# Nanobody mutations at the surface of an ANTAR domain-containing protein

A histidine on a target helix, touched by two aromatic rings of the starting nanobody, marked the site studied on the ANTAR domain-containing protein of Nocardioides guangzhouensis. All structures and binding effects described here were predicted by computation, and none was measured in a laboratory.

Target sequence: MWGGGAGHPDERRGSGVPVDQDLQQQWGLTTEEAGGVDQTRIGRFRYDLTTDAWEWSAGLYLVYGFEPGEVVPSTGLLRAHVHPDDEARALEVGLRVLRHGEPFSAYFRIIDAGTRVRRLLAVGQPSSNGTGEVCGVEGHVVDLTEANEALSRVEVTAAVNDFKTHRAVIEQAKGVLVQLCSIDADTAFVALVQLSKQSNVRVRVLSERLVDAASHERTPARHPQERVLDLMTDLLR

Starting nanobody sequence: QVQLQESGGGLVQPGGSLRLSCAASGSISSIFSIGWYRQPPGKQREWVATIYNKGDTFYADSVKGRFAISRDNAKNTVYLQMNDLKPEDTAVYYCNAKSPNVNSWGQGTQVTVSS

Structure prediction before any mutation:
Amino acid sequence: MWGGGAGHPDERRGSGVPVDQDLQQQWGLTTEEAGGVDQTRIGRFRYDLTTDAWEWSAGLYLVYGFEPGEVVPSTGLLRAHVHPDDEARALEVGLRVLRHGEPFSAYFRIIDAGTRVRRLLAVGQPSSNGTGEVCGVEGHVVDLTEANEALSRVEVTAAVNDFKTHRAVIEQAKGVLVQLCSIDADTAFVALVQLSKQSNVRVRVLSERLVDAASHERTPARHPQERVLDLMTDLLR
Amino acid sequence: QVQLQESGGGLVQPGGSLRLSCAASGSISSIFSIGWYRQPPGKQREWVATIYNKGDTFYADSVKGRFAISRDNAKNTVYLQMNDLKPEDTAVYYCNAKSPNVNSWGQGTQVTVSS
Repeated sequence: MWGGGAGHPDERRGSGVPVDQDLQQQWGLTTEEAGGVDQTRIGRFRYDLTTDAWEWSAGLYLVYGFEPGEVVPSTGLLRAHVHPDDEARALEVGLRVLRHGEPFSAYFRIIDAGTRVRRLLAVGQPSSNGTGEVCGVEGHVVDLTEANEALSRVEVTAAVNDFKTHRAVIEQAKGVLVQLCSIDADTAFVALVQLSKQSNVRVRVLSERLVDAASHERTPARHPQERVLDLMTDLLR
Repeated sequence: QVQLQESGGGLVQPGGSLRLSCAASGSISSIFSIGWYRQPPGKQREWVATIYNKGDTFYADSVKGRFAISRDNAKNTVYLQMNDLKPEDTAVYYCNAKSPNVNSWGQGTQVTVSS
């Protein structure tokens, strides 16, 4: 029988009784998220190889479909969320970072906590101790999923290709990302758009910077790939 | 639209054991993850453990080694075996199921650890 009359709407609302709306309001919608353009698209992480401990930004929880702090991240938890078709590649990237101690990028898919497939681009670099041994990893994750869908609708109708010079440098920047991240050209364009939106740098300007970083080999201590990764990291700060 | 019902809570002495059950109204074989959370008196709800459809399990540090989560797909039930209970484990325990367009919570079951 309806019990909501006379101000008796929910006797089970004593402290500790959850409702989905209250939980989401408590955990998901903060003033910081409301103030940021879309922090659900960028995550930051730090991983300590010695302790197997992960630190996640609030954004990275949201990328994986969790409320911030909802779970304690671990390597096993992350592996459980990797898309089955990408498991071998994800392992290979991890081993390369350990062996080479170089900045890296990786494109992979996950199944988030809501069972949606998310397309992620990770960029980062290993940390070394005083003897040069890799002891940790830190970086950023960009969620390309929703930007890719929005791009398909809006960018097809936009006349971005009206200028050959403008289009040419964008195509070159896509090529840089294709090689660096092992992604196809459409995904590279989505990544450019996401980097542009998150950094508030126009796609053309971003593309020019990426091409310049990729082609500049004057500095012996920095390979073009490292300069590109540093630029992407700075844009995501 | 999965409905969840917790059971198995109660009063127990420190060092004791309880097994909580989370019964689902439908098949859990298609549910991506089922987790246990708890809300201690006067505190925010905190994560306890999660089991994924592939069988992988994960635990909060405070319960690791003492609690075990398991699932029985034939009975559409997830269990939380709680051993070596401490007064700090006193809370209302909730289960949560996540799947596409599903984020369902049960009503909770009280666990009280007191001498």

Numbering ran sequentially along each chain, without an antibody scheme. The histidine, target H81, met nanobody F32 in CDR1 and Y52 in CDR2. Target E70 engaged nanobody Y37 and K98, while CDR1 and CDR3 approached target residues I111 to T115. Each mutant of the nanobody was built on and compared with the baseline, the best design up to that point.

(1) K98→V + N103→Q changed CDR3, where K98 formed a salt bridge with target E70 and rested on A113, and N103 had no lasting contact. Predicted binding was weaker, and the starting design was retained. No reliable complex emerged, plausibly because valine could not pair with the glutamate.

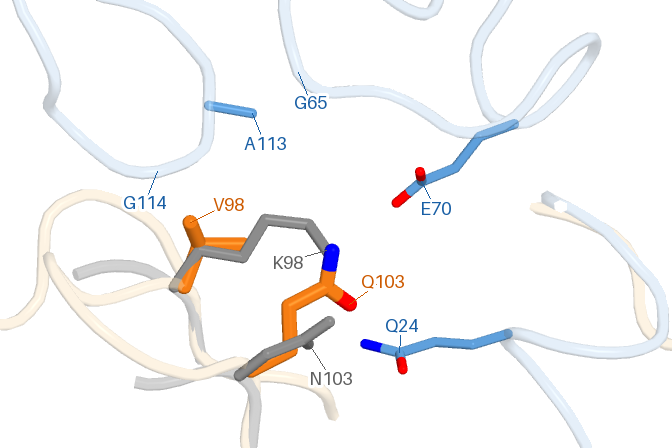
K98→V + N103→Q overlaid on the baseline pose near target E70 and A113, with old side chains gray, new ones orange and target residues blue. Here and below, any dashes link polar atoms that lie close in one sampled model; the text follows the consensus of the predictions, so the two can differ.

(2) F32→Y + F58→Y + K98→E altered all three CDRs. F32 had lain against target H81, I111, A113 and T115, F58 against G76, L77 and A80, and K98 beside E70. Computed binding went down, and the binding mode was uncertain. Repulsion between the new glutamate and target E70 was a likely contributor, although the added hydroxyls may also have mattered.

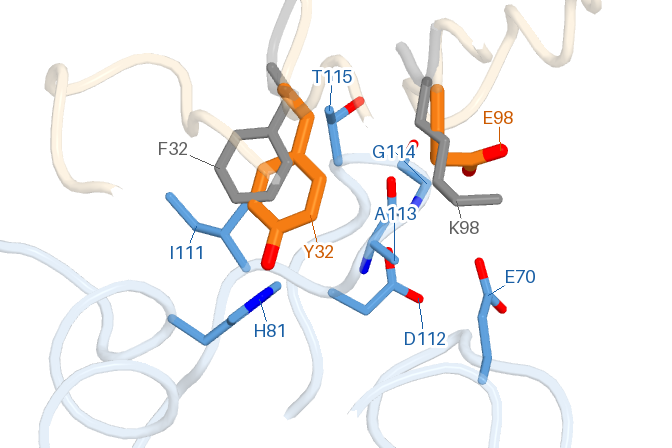
F32→Y + K98→E superimposed on the baseline pose, with target E70, H81 and I111.

(3) S29→V + S99→R replaced a CDR1 serine lacking steady contact and a CDR3 serine that grazed target G114 and T115. The pair was predicted to be strongly beneficial and entered the baseline. R99 still only grazed the target and V29 stayed clear, but the nanobody shifted. F32 gained contact with target D112 and a backbone hydrogen bond to T115, and nanobody S33 hydrogen-bonded to the backbone of target A113. Nanobody F32, Y52 and P100 lost their packing against A113, L77 and T115, respectively. The benefit appeared indirect and could not be assigned to either mutation.

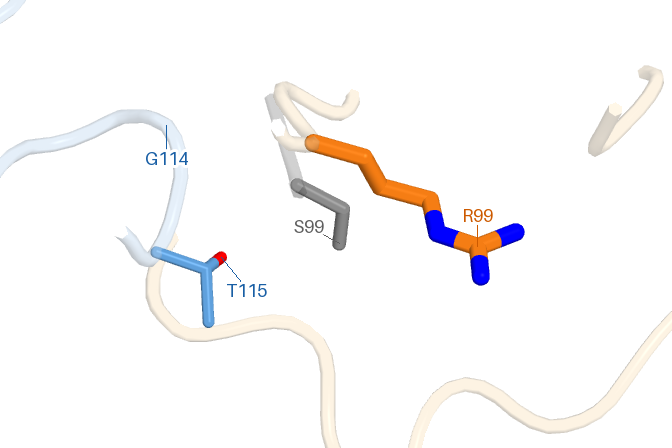
S99→R beside target G114 and T115.

(4) S33→H + N101→S exchanged the serine bonded to target A113 and a CDR3 asparagine that brushed target R116. The combination was predicted to be highly damaging. The nanobody could not be placed reliably, perhaps because the larger histidine did not fit this baseline's arrangement.

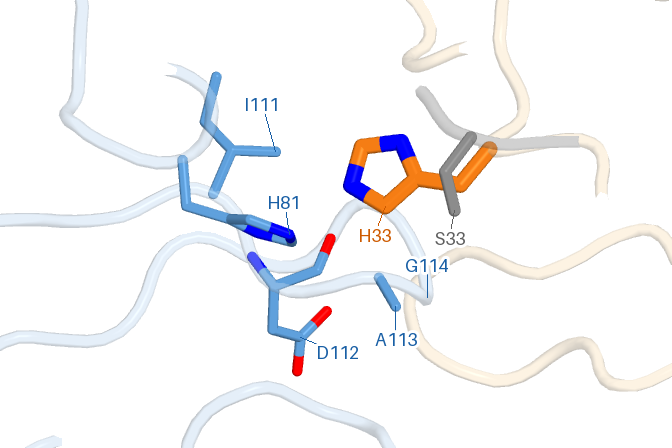
S33→H overlaid on the baseline pose near target H81, I111 and A113.

(5) R99→S + N101→S + V102→I altered CDR3, where R99 and N101 lightly touched target G114 to R116 and V102 had no regular partner. Computed binding went down sharply, with no well-defined complex. Those light contacts did not explain so large a loss.

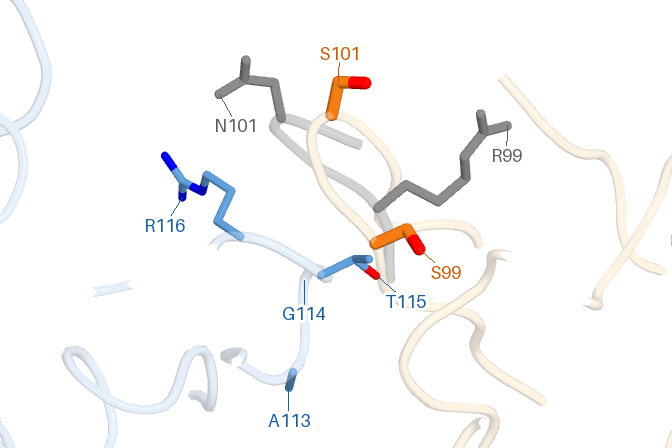
R99→S + N101→S on the baseline pose, alongside target A113 to R116.

(6) S33→H + R99→S + N101→S recombined earlier mutations, at positions that bonded to target A113 or skimmed G114 to R116. This mutant was expected to enhance affinity and became the baseline, with V29 retained. H33 packed against target F66 and A113, and the backbone of nanobody P100 gained a hydrogen bond to target R116. Mutant 4 differed only in keeping R99, so serine was much preferred there in this setting, possibly because it let the histidine ring settle against the target.

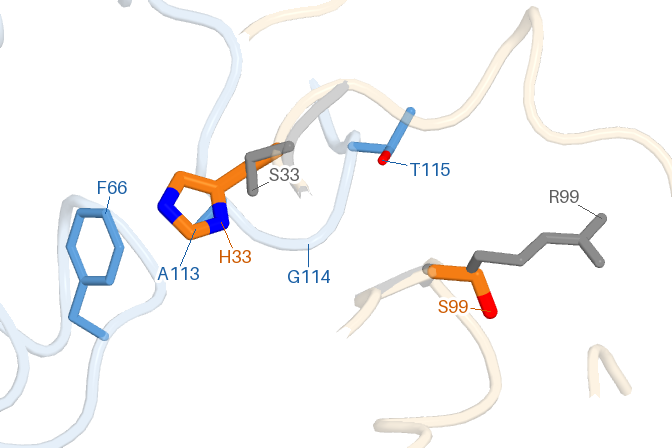
S33→H + R99→S with target F66, A113, G114 and T115.

(7) S30→N + F32→Y + S99→Y enlarged two serines at the edge of target T115, along with the phenylalanine now seated on H81, I111, D112 and T115. Predicted binding was much weaker, and no dependable pose was found. A hydroxyl on the seated ring or extra bulk at position 99 may have disturbed the fit.

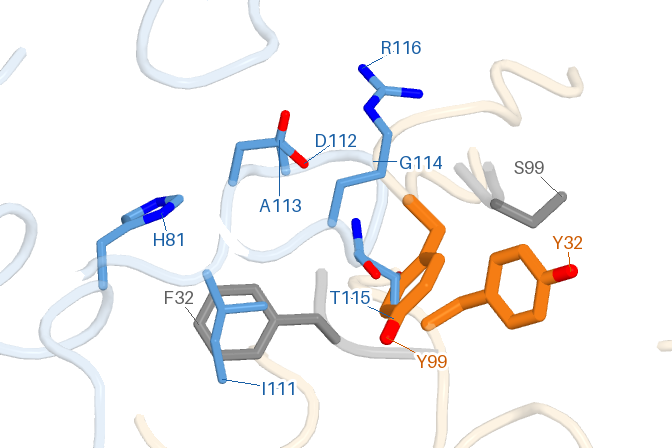
F32→Y + S99→Y superimposed on the baseline pose near target H81, I111 and T115.

(8) S99→H + P100→H replaced the serine bordering target G114 and T115 and the proline lying against R116. The pair was predicted to be strongly deleterious. H99 hydrogen-bonded to T115, and H100 kept the R116 contacts while adding a backbone bond to G114. However, the nanobody moved: H33 reached T115, while F32 lost H81, I111 and its bond to T115. The new polar contacts apparently did not repay the unseating of F32.

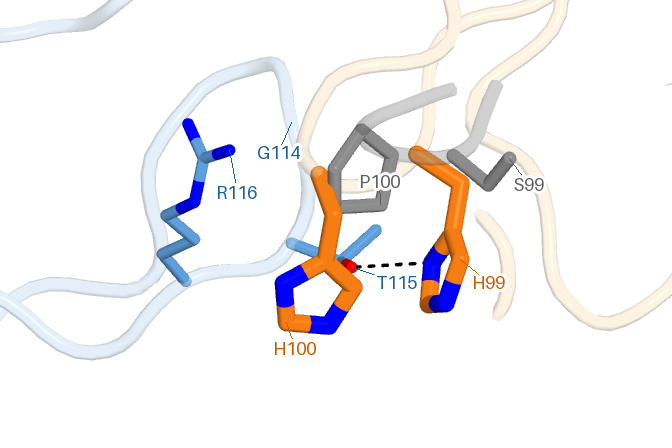
S99→H + P100→H beside target G114, T115 and R116.

(9) F32→W + S99→Y enlarged the ring resting on target H81 and I111 and the serine next to G114. Computed binding went down steeply. The complex was poorly defined, and crowding at either position was a possible cause.

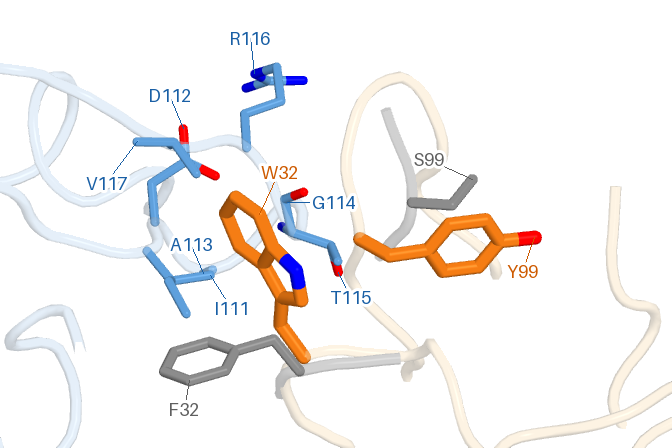
F32→W + S99→Y overlaid on the baseline pose along target I111 to V117.

(10) I31→F + H33→S changed CDR1, where I31 brushed target T115 and H33 met F66 and A113. The mutant was expected to reduce affinity greatly and had no reliable pose. Loss of the histidine's packing was a reasonable explanation, consistent with mutant 5, although F31 may have contributed.

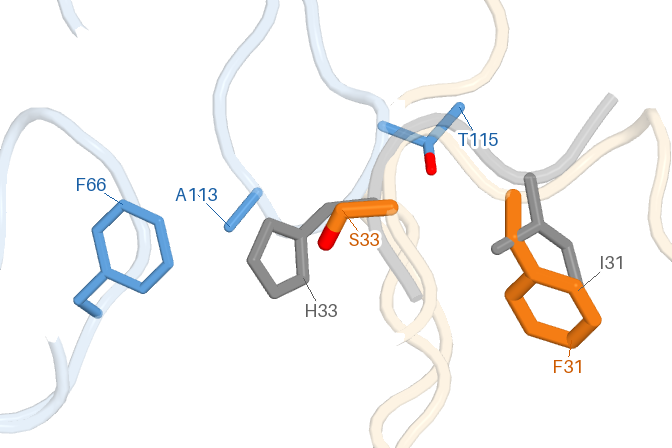
I31→F + H33→S on the baseline pose, with target F66, A113 and T115.

(11) S101→N + V102→I altered two CDR3 residues without persistent target contacts. The change was predicted to be neutral and was not carried forward. The pose shifted, with N101 just reaching target R116 and I102 remaining free, which suggested that these peripheral positions tolerated conservative changes.

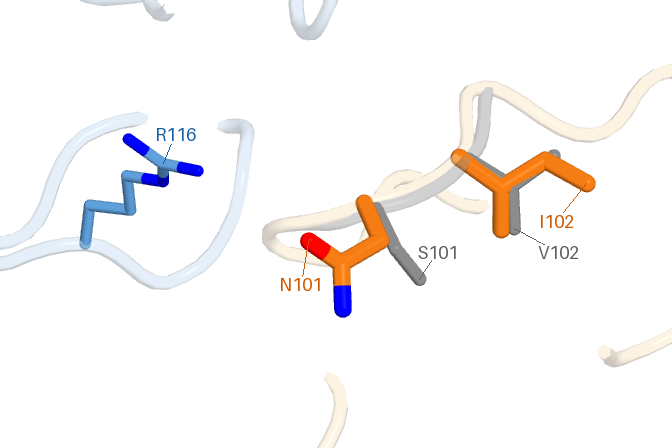
S101→N + V102→I shown with target R116.

(12) S30→T + H33→L + K98→L replaced a serine near target T115, the histidine on F66 and the lysine paired with E70. Predicted binding was far weaker, and the placement was uncertain. Leucine offered neither a flat ring nor a positive charge, and either loss could have been responsible.

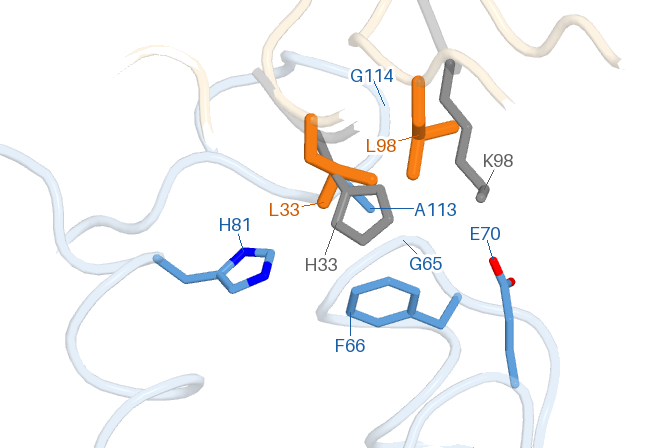
H33→L + K98→L superimposed on the baseline pose near target F66, E70 and A113.

(13) H33→F + F58→R + S99→E changed the residues facing target F66, the helix at G76 to A80, and G114, respectively. The set was predicted to be severely damaging, and no credible complex resulted. Among several possible causes, charged arginine seemed a poor match for that nonpolar helical patch.

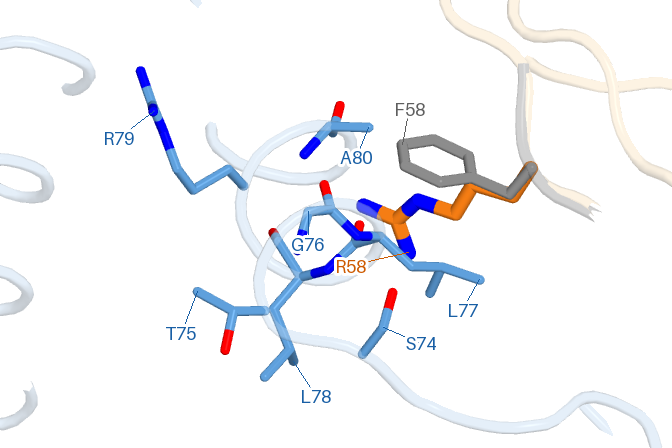
F58→R overlaid on the baseline pose beside target G76, L77 and A80.

(14) I31→S + F32→H + S99→W altered the ring against target H81 and I111, together with two residues skirting T115. Computed binding went down markedly, without a settled pose. A more polar CDR1 may have packed less well, or the tryptophan may have crowded the target loop.

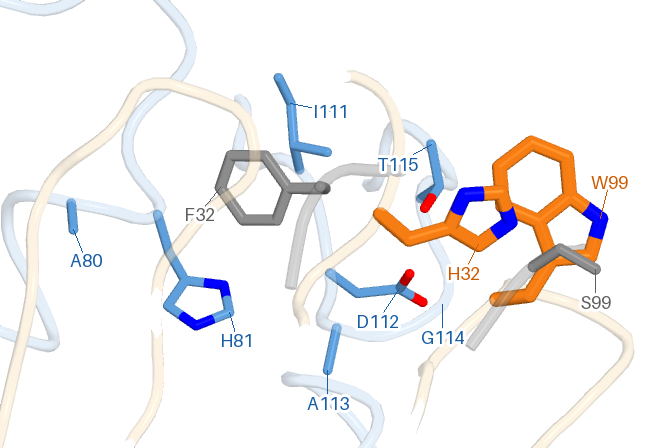
F32→H + S99→W on the baseline pose, with target H81, I111, G114 and T115.

(15) F32→E + H33→K + F58→V removed the rings that met target I111, F66 and L77, respectively. The mutant was predicted to be highly deleterious. Its binding mode was unresolved, probably because charged or shorter side chains could not reproduce the aromatic packing.

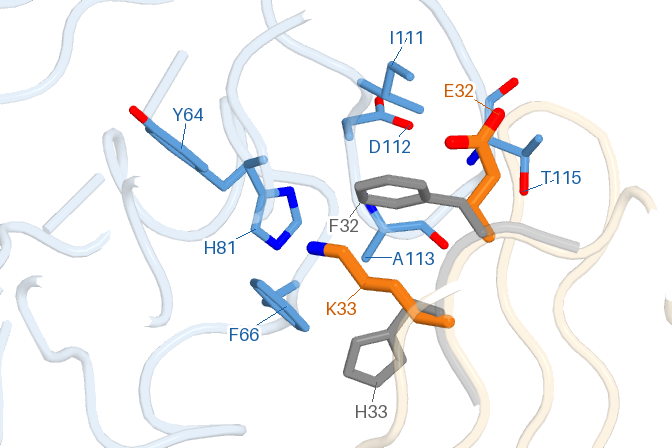
F32→E + H33→K superimposed on the baseline pose near target F66, H81, I111 and D112.

(16) I31→V + F32→Y trimmed the isoleucine bordering target T115 and added a hydroxyl to the ring on H81 and I111. Predicted binding was much weaker, with no trustworthy pose. Since I31 made little contact, tyrosine was the likelier cause, although it was never tested alone.

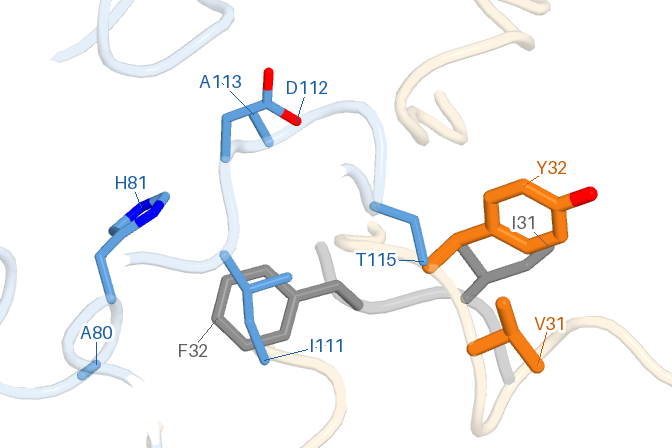
I31→V + F32→Y overlaid on the baseline pose near target H81, I111 and T115.

(17) F32→V + D56→T replaced the same ring and a CDR2 aspartate that just reached target A80. The pair was expected to reduce affinity substantially, and the complex was again uncertain. Valine was probably too short to span target H81 and I111, though an effect of T56 was not excluded.

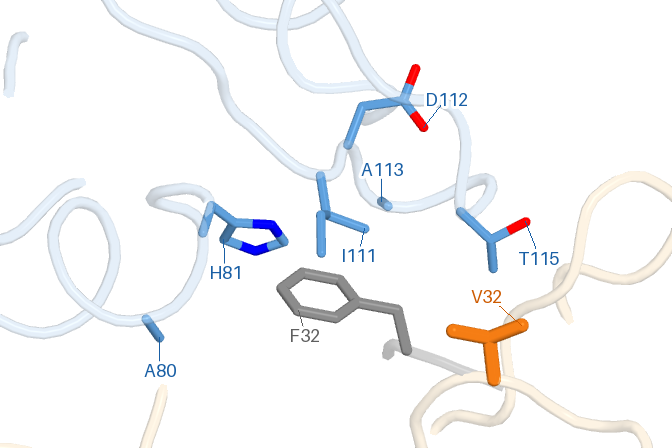
F32→V among target A80, H81, I111 and T115.

The best design overall was mutant 6, which differed from the start by S29→V + S33→H + N101→S. Its predicted binding was far stronger than that of the starting nanobody, and its interface was modelled with confidence.

Final nanobody sequence: QVQLQESGGGLVQPGGSLRLSCAASGSIVSIFHIGWYRQPPGKQREWVATIYNKGDTFYADSVKGRFAISRDNAKNTVYLQMNDLKPEDTAVYYCNAKSPSVNSWGQGTQVTVSS

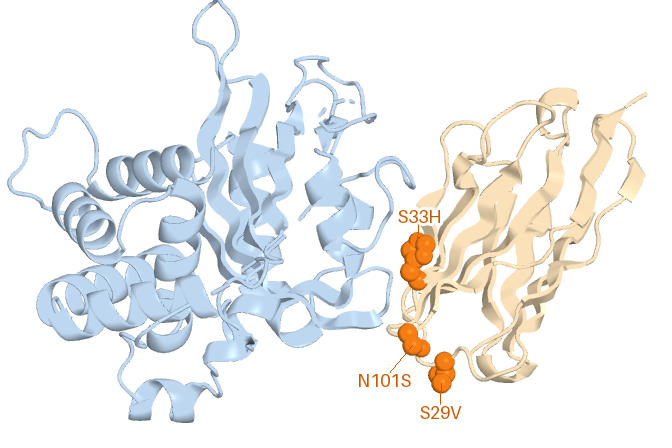
The final complex, with the target pale blue, the nanobody pale orange and side chains differing from the start as orange spheres.

Taken together, the predictions favored aromatic packing supported by complementary charges. Nanobody F32 lay on target H81, I111, D112 and T115, nanobody F58 covered G76, L77 and A80, and nanobody K98 paired with E70. Every mutant that replaced one of these had weaker predicted binding, although each also carried other mutations. Nanobody Y37, W47, Y52 and K54 were never varied, and engaged target E70, V71 and V72, A80 and H81, and E87, respectively.

Near target F66 and A113, the predictions favored histidine at nanobody position 33, accompanied by a small serine at 99 and a proline at 100 against target R116. Arginine at 99 was compatible with S33 but disfavored in the mutant carrying H33. The models argued against resizing F32 or making it more polar, removing the positive charge at 98, combining H33 with a larger residue at 99, and gaining peripheral hydrogen bonds at the expense of the F32 packing.